Designing a minibinder against Listeria Lin1276

A methionine sits midway along a helix of the Listeria protein Lin1276, flanked by a leucine and a valine, with the edge of a β-strand running alongside. This patch was the site for a 65-residue minibinder. Every structure and effect described here was computed, and none rests on a binding measurement.

Target sequence: METKNVELGSIMAFCVKSLKDIASNIKIYEKSVPTNFVSPSLYFPQPSVSGVGASLSSFKNICIWNIKVFDSDKVKAFKIAEVVRNAFYSKRLIIPVLKPDGEESGFFIRLKSVDIRDGDEFSKSIILNWDSYERYHTEAKMVISDENALQINGGLKNG

Starting binder: SLNESFRRFLRQMLRFFGEKVFVKSKDGTITEVEDLDELKVDEDSGDQTVSFKDDGTIIVIVDDN

In the starting model, the binder's first helix lay across the patch, with its Leu10 and Leu14 against that methionine, target Met12. The binder's third strand paired with the target's edge, the backbones of its Gln48, Val50 and Phe52 hydrogen-bonding to target Ile28, Ile26 and Ser24. A script chose the swaps, making each mutant from the current lead, which at first was the starting design.

1. With M13I and F52M, predicted affinity fell. Binder Met13 had rested against target Gly9, while binder Phe52 had lain among target Val16, Lys20 and Ile26, between helix and strand. The mutant could not be placed reliably, so the loss could not be traced to either swap.

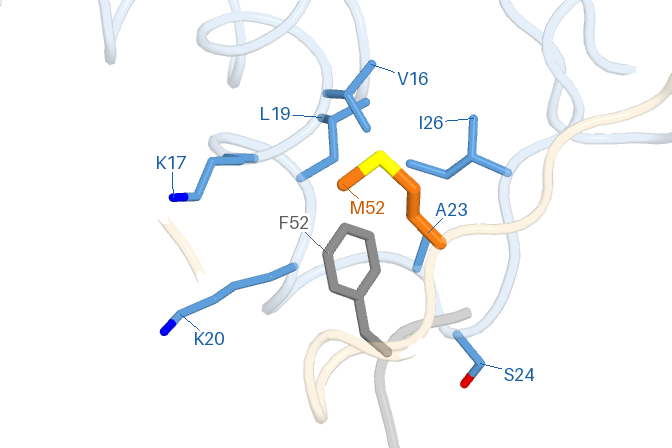
F52M, laid onto the earlier pose, near target Val16, Lys20 and Ile26, with the old side chain gray, the new one orange and target residues blue. The close-ups each come from a single predicted structure, whose polar contacts are dashed; the text counts only contacts that most of the models share.

2. D44Y and Q48E left predicted binding about unchanged. The binder's loop lost the hydrogen bond from Asp44 to target Lys31. Binder Glu48 kept the backbone pairing with target Ile28, which needs no particular side chain, but brought a negative charge close to target Glu30. Neither swap was kept.

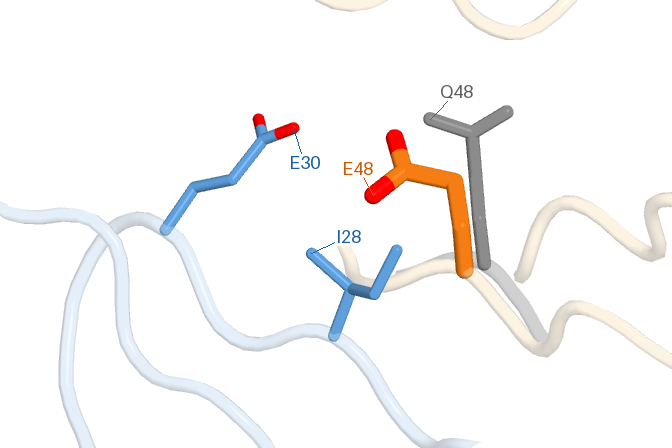
Q48E beside target Ile28 and Glu30.

3. L14F, D44E and F52G made predicted binding far weaker, and no dependable complex emerged. Binder Leu14 had touched target Met12 and Ile28, and binder Asp44 had bonded to target Lys31. Glycine at binder position 52 removed a hydrophobic side chain and would loosen a strand, a plausible cause, though not an isolated one.

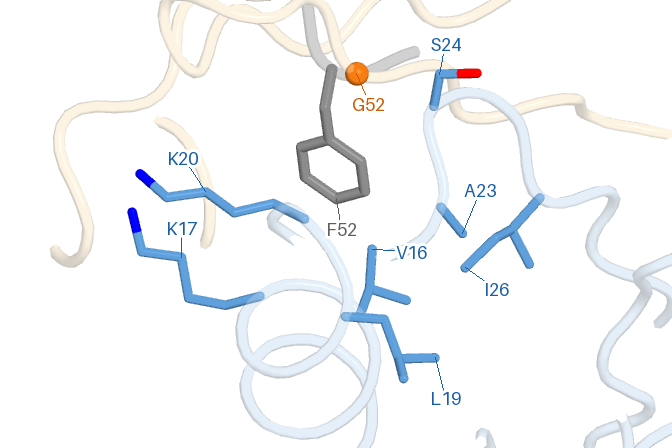
F52G with target Val16, Lys20 and Ile26.

4. After D47L, T49N and F52K, predicted affinity fell sharply. Binder Asp47 had leaned on target Lys27 and Tyr29, whereas binder Thr49 only grazed the target strand. The mutant's position was uncertain, but a lysine replacing Phe52 would bring positive charge to a greasy spot beside target Lys20.

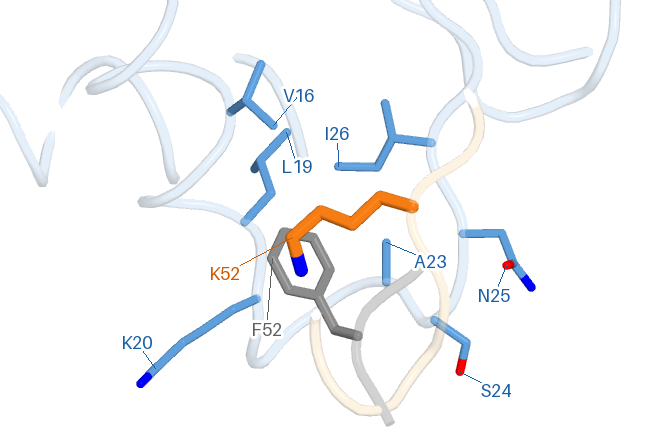
F52K, laid onto the earlier pose, near target Val16, Lys20 and Ile26.

5. R7L and F9A reduced predicted binding. Binder Arg7 had lain along target Glu30 and Lys31, and leucine found no lasting partner. Binder Phe9 had reached target Asn5, Val6 and Pro100, whereas alanine met only target Leu8. Binder Gln12 gained contacts with target Val6 and Gly9, apparently too little to make up for the larger side chains.

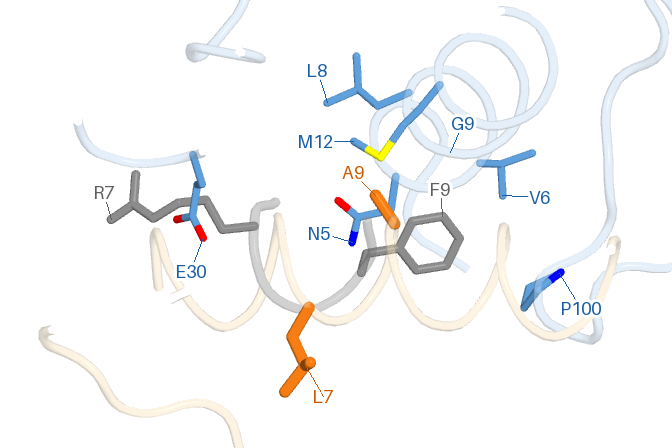
F9A and R7L with target Asn5, Val6, Leu8, Glu30 and Pro100.

6. The mutant carrying F9L, L10M and F52D had much weaker predicted binding and no trustworthy placement. The helix swaps stayed hydrophobic, including the one at binder Leu10, which had touched target Leu8 and Met12. Aspartate at binder position 52 was chemically the harshest, since shielding a carboxylate from water against target Val16 and Ile26 should be costly.

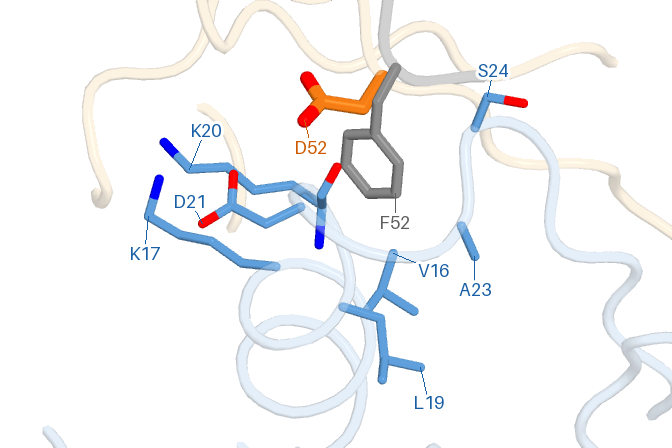
F52D near target Val16, Lys20 and Ser24.

7. Q12S with F52M lowered predicted affinity and left the binding geometry unresolved. Binder Gln12 had merely brushed target Pro100, so suspicion fell again on the loss of binder Phe52. Methionine is hydrophobic, but its flexible chain may substitute poorly for a broad, rigid ring.

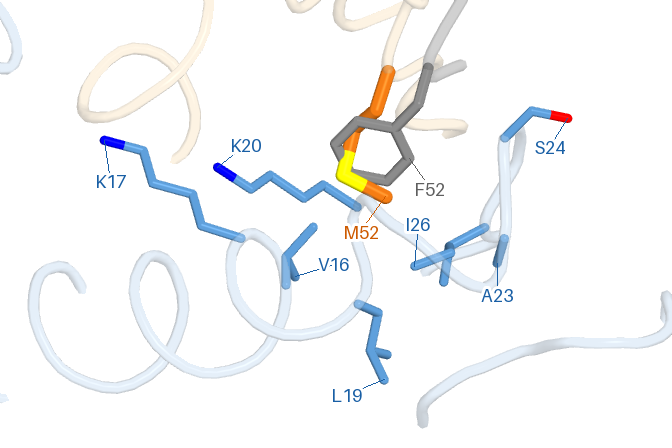
F52M among target Val16, Lys20 and Ile26.

8. With S5N, F6Y and D47Y, predicted binding was weaker. In the current lead, binder Ser5 skimmed target Asn5, binder Phe6 met target Leu8, and binder Asp47 lay against target Lys27 and Tyr29. A new hydroxyl near that leucine might be unwelcome, but without a credible model of the complex the cause stayed open.

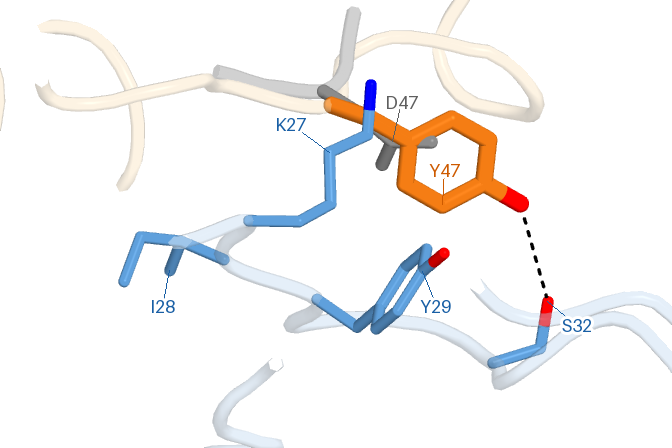
D47Y beside target Lys27 and Tyr29.

9. F6W, S51V and F52D greatly reduced predicted binding, and the mutant found no settled position. Tryptophan enlarged the binder ring facing target Leu8, and valine removed the hydroxyl of binder Ser51, a residue that had hydrogen-bonded to target Asn25. Aspartate in place of binder Phe52, shared with mutant 6, was the likeliest culprit.

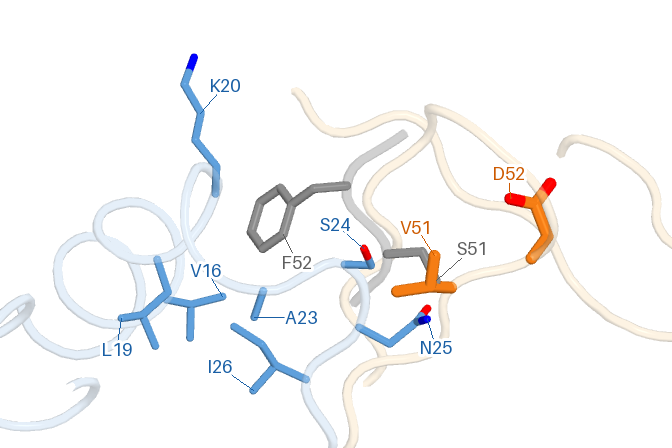
F52D and S51V, laid onto the earlier pose, with target Val16, Lys20, Asn25 and Ile26.

10. Following L2Y, F6L and V50S, predicted affinity fell. Binder Leu2 had no regular partner, and binder Phe6 had touched target Leu8. Binder Val50 had both paired with the backbone of target Ile26 and pressed against target Val16. Serine is more polar and less suited to a strand, which may have mattered, although the new contacts could not be read with confidence.

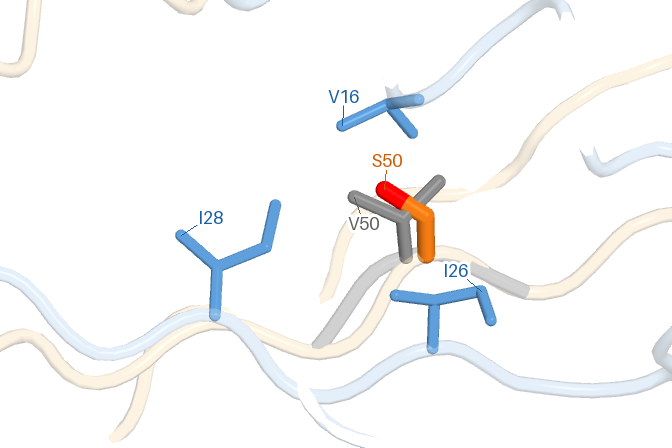
V50S with target Val16, Ile26 and Ile28.

11. S5Y and F16H weakened predicted binding. Both positions were lightly engaged on the binder's helix, Ser5 near target Asn5 and Phe16 against target Asp101. Those modest contacts did not explain the loss, and the mutant gave no reliable arrangement to inspect.

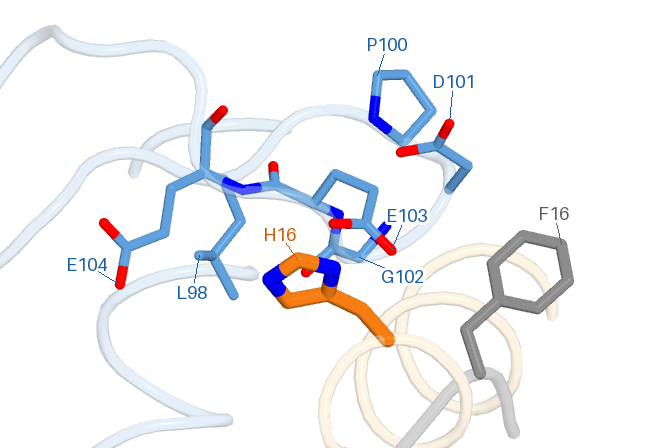
F16H, laid onto the earlier pose, near target Pro100, Asp101 and Gly102.

12. With R7E, L10F and F16Y, predicted binding was essentially unchanged. Binder Glu7 let go of target Glu30 and Lys31, and binder Phe10 only grazed target Met12 and Ile28. Binder Tyr16 traded target Asp101 for Lys17, Leu98 and Gly102. Elsewhere the binder's helix gained contacts while its strand lost some packing, so the changes may have offset one another. The current lead stayed.

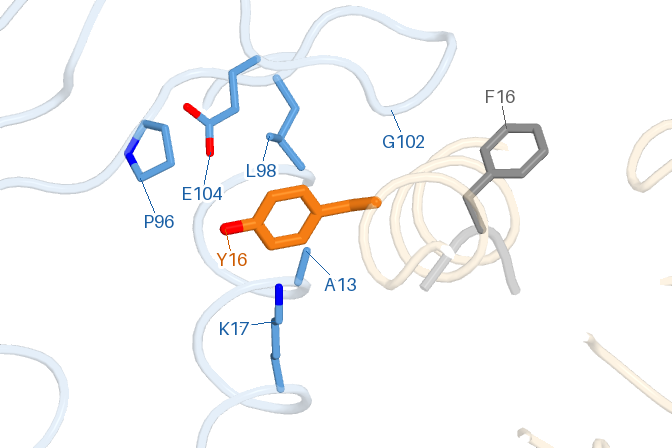
F16Y, with the old binder laid onto the new pose, near target Lys17, Leu98 and Gly102.

13. L2E, Q12M and F52M brought a steep fall in predicted affinity, with no convincing placement. Binder Leu2 and Gln12 had contributed little contact, so losing the Phe52 ring was again the obvious suspect. The old contacts did not explain why this mutant fared worse than the earlier ones carrying F52M.

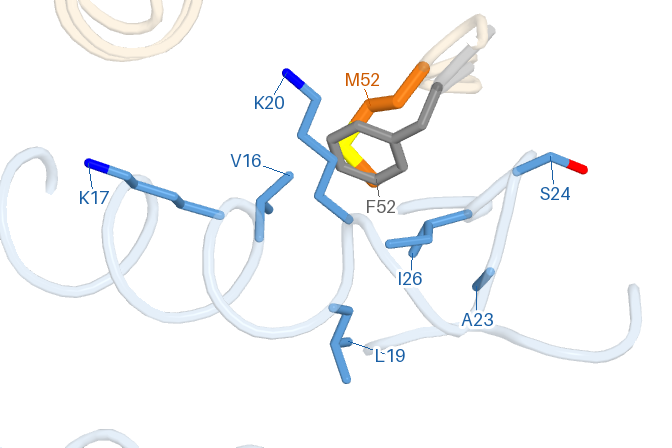
F52M beside target Val16, Lys20, Ser24 and Ile26.

14. For F9H and F52A, predicted binding was far weaker. Histidine made the binder ring near target Val6 and Pro100 more polar, and alanine was probably too short to span target Val16, Lys20 and Ile26. Both helix and strand may have lost their grip, but the complex was too uncertain to show it.

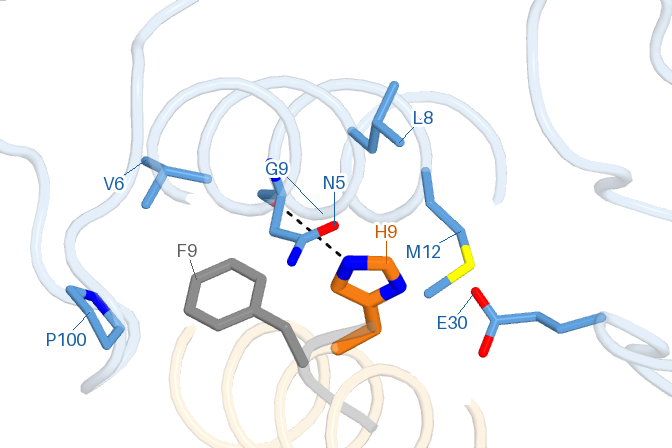
F9H with target Asn5, Val6 and Pro100.

15. L10Y and F16I kept predicted affinity about level. Binder Tyr10 retained target Met12 and exchanged target Leu8 for Ile28 and Glu30, while binder Ile16 touched target Asp101 as phenylalanine had. Both positions seemed to accept a different shape, but neither swap was carried forward.

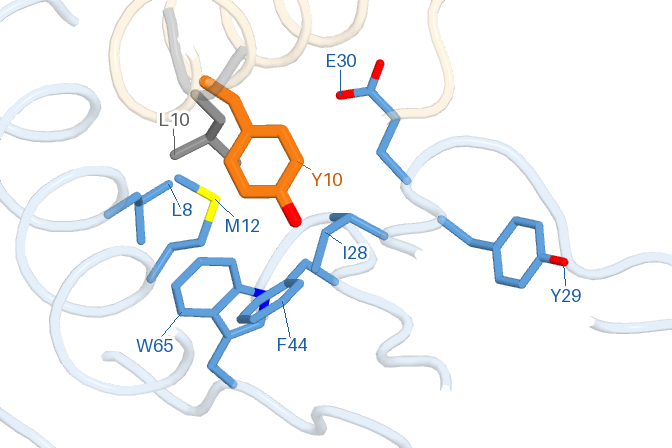
L10Y among target Leu8, Met12, Ile28 and Glu30.

16. With R8M, R15Y and T31V, predicted affinity rose sharply, and this mutant became the current lead. Neither arginine on the binder's helix had held a steady contact. Now binder Met8 lay against target Val6 and Pro100, and binder Tyr15 covered target Pro96, Leu98 and Glu104, hydrogen-bonding to the glutamate. Tyrosine suits such a mixed surface, offering a ring to the nonpolar residues and a hydroxyl to the acid. The binder also shifted, its Arg11 reaching target Asp101 and its Gln12 engaging target Gly9 and the Val6 backbone. Binder position 31, on the second strand, stayed out of contact, so the helix swaps probably drove the gain, though their shares could not be separated.

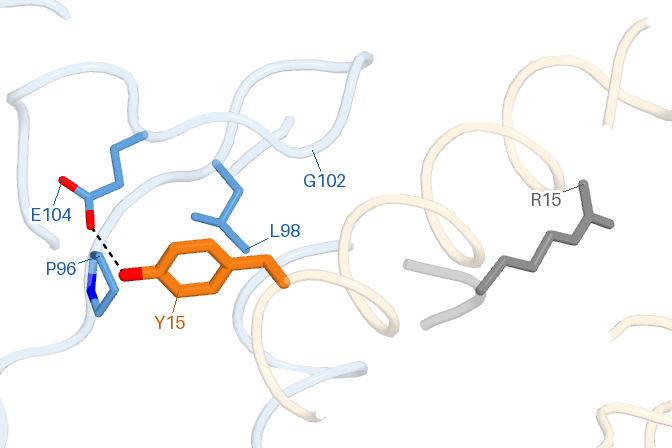
R15Y, with the old binder laid onto the new pose, near target Pro96, Leu98 and Glu104.

17. F9V, D44E and Q48N made predicted binding much weaker, and the mutant could not be positioned with confidence. In the shifted lead, binder Phe9 sat against target Met1, Met12 and Ala13. Binder Asp44 no longer had a partner, and binder Gln48 held target Ile28 through its backbone. That pointed toward F9V, since valine is both smaller and less comfortable in a helix.

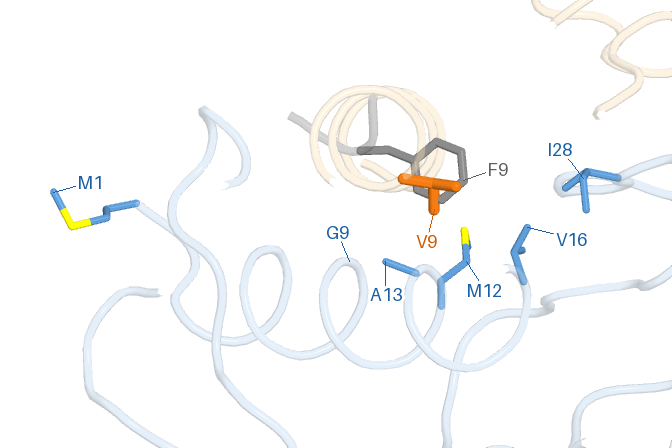
F9V with target Met1, Met12 and Ala13.

18. M8Q and E34K improved predicted binding, and both passed into the current lead. Binder Gln8 kept methionine's contact with target Val6, gave up target Pro100, and hydrogen-bonded to target Ser10 and the backbone of target Leu98. An amide can both donate and accept, which suits a bridge between the target's helix and loop. Binder Glu4 and Ser5 settled against target Asn5, and the serine bonded to the backbone of target Gly9, while binder Arg11 and Gln12 lost the contacts gained in mutant 16. Binder position 34, in a loop, had no steady partner before or after, making M8Q the likelier contributor.

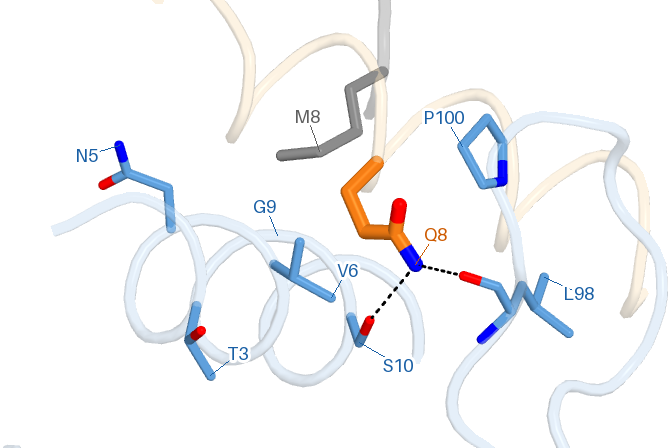
M8Q near target Val6, Ser10, Leu98 and Pro100.

19. After F16Y and S51K, predicted binding was much the same, and the current lead was retained. Binder Tyr16 lay against target Ala13, Phe14 and Lys17, just as phenylalanine did in the lead. Binder Lys51 still touched target Asn25 but lacked serine's hydrogen bond. Binder Gln8 picked up target Gly9, while binder Gln12 lost a hydrogen bond to target Ser10.

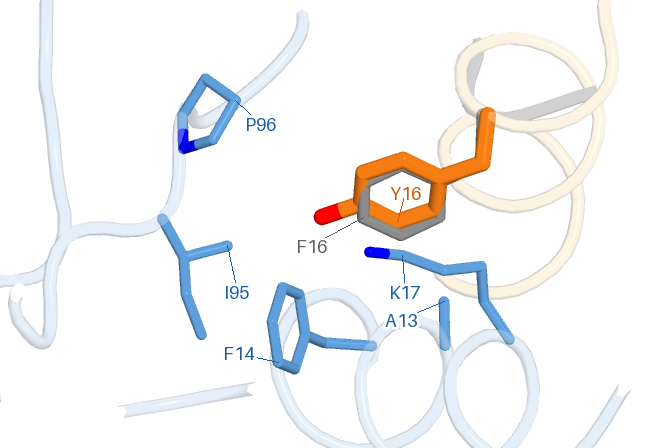
F16Y beside target Ala13, Phe14 and Lys17.

The best design overall was mutant 18, which differed from the start by R8Q, R15Y, T31V and E34K. Its predicted binding was far stronger than the starting design's, and its interface was modelled with confidence.

Final binder: SLNESFRQFLRQMLYFFGEKVFVKSKDGTIVEVKDLDELKVDEDSGDQTVSFKDDGTIIVIVDDN

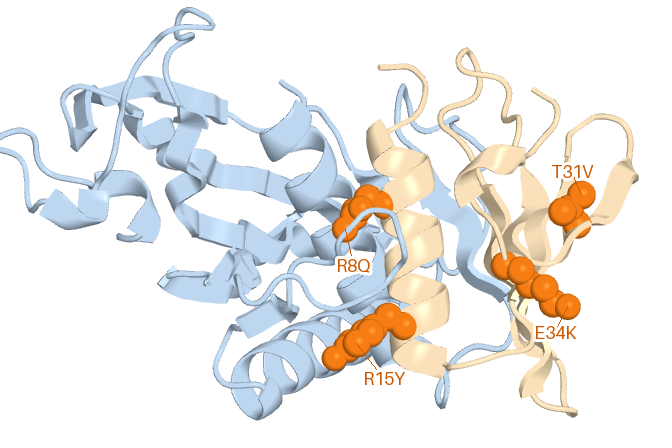
The final complex, with the target pale blue, the binder pale orange and side chains that differ from the start as orange spheres.

The predictions favored a binder that held this target with both a strand and a helix. On the strand, that meant backbone pairing through binder positions 48, 50 and 52, a hydrophobic Val50, and Phe52 lying among target Val16, Lys20 and Ile26. On the helix, it meant binder Phe9 against target Met12 and Ala13, a hydrogen-bonding glutamine at position 8, and a tyrosine at 15 reaching target Pro96, Leu98 and Glu104. Binder Arg11 and Gln12 added hydrogen bonds to the target backbone in that same region. There was more latitude at binder position 10, which accepted phenylalanine or tyrosine in the starting design, and at 16, which accepted isoleucine there and tyrosine in both backgrounds.

Above all, the predictions argued against replacing binder Phe52. Every mutant lacking it lost predicted affinity, and the loss was always large with a small or charged substitute. Mutants that altered binder Phe6 or Phe9, or made Val50 polar, also fell behind. Because the swaps always came in groups, these preferences remained inferences, but they favored keeping the hydrophobic anchors and the strand pairing while using idle helix positions to reach the target's loop around Leu98.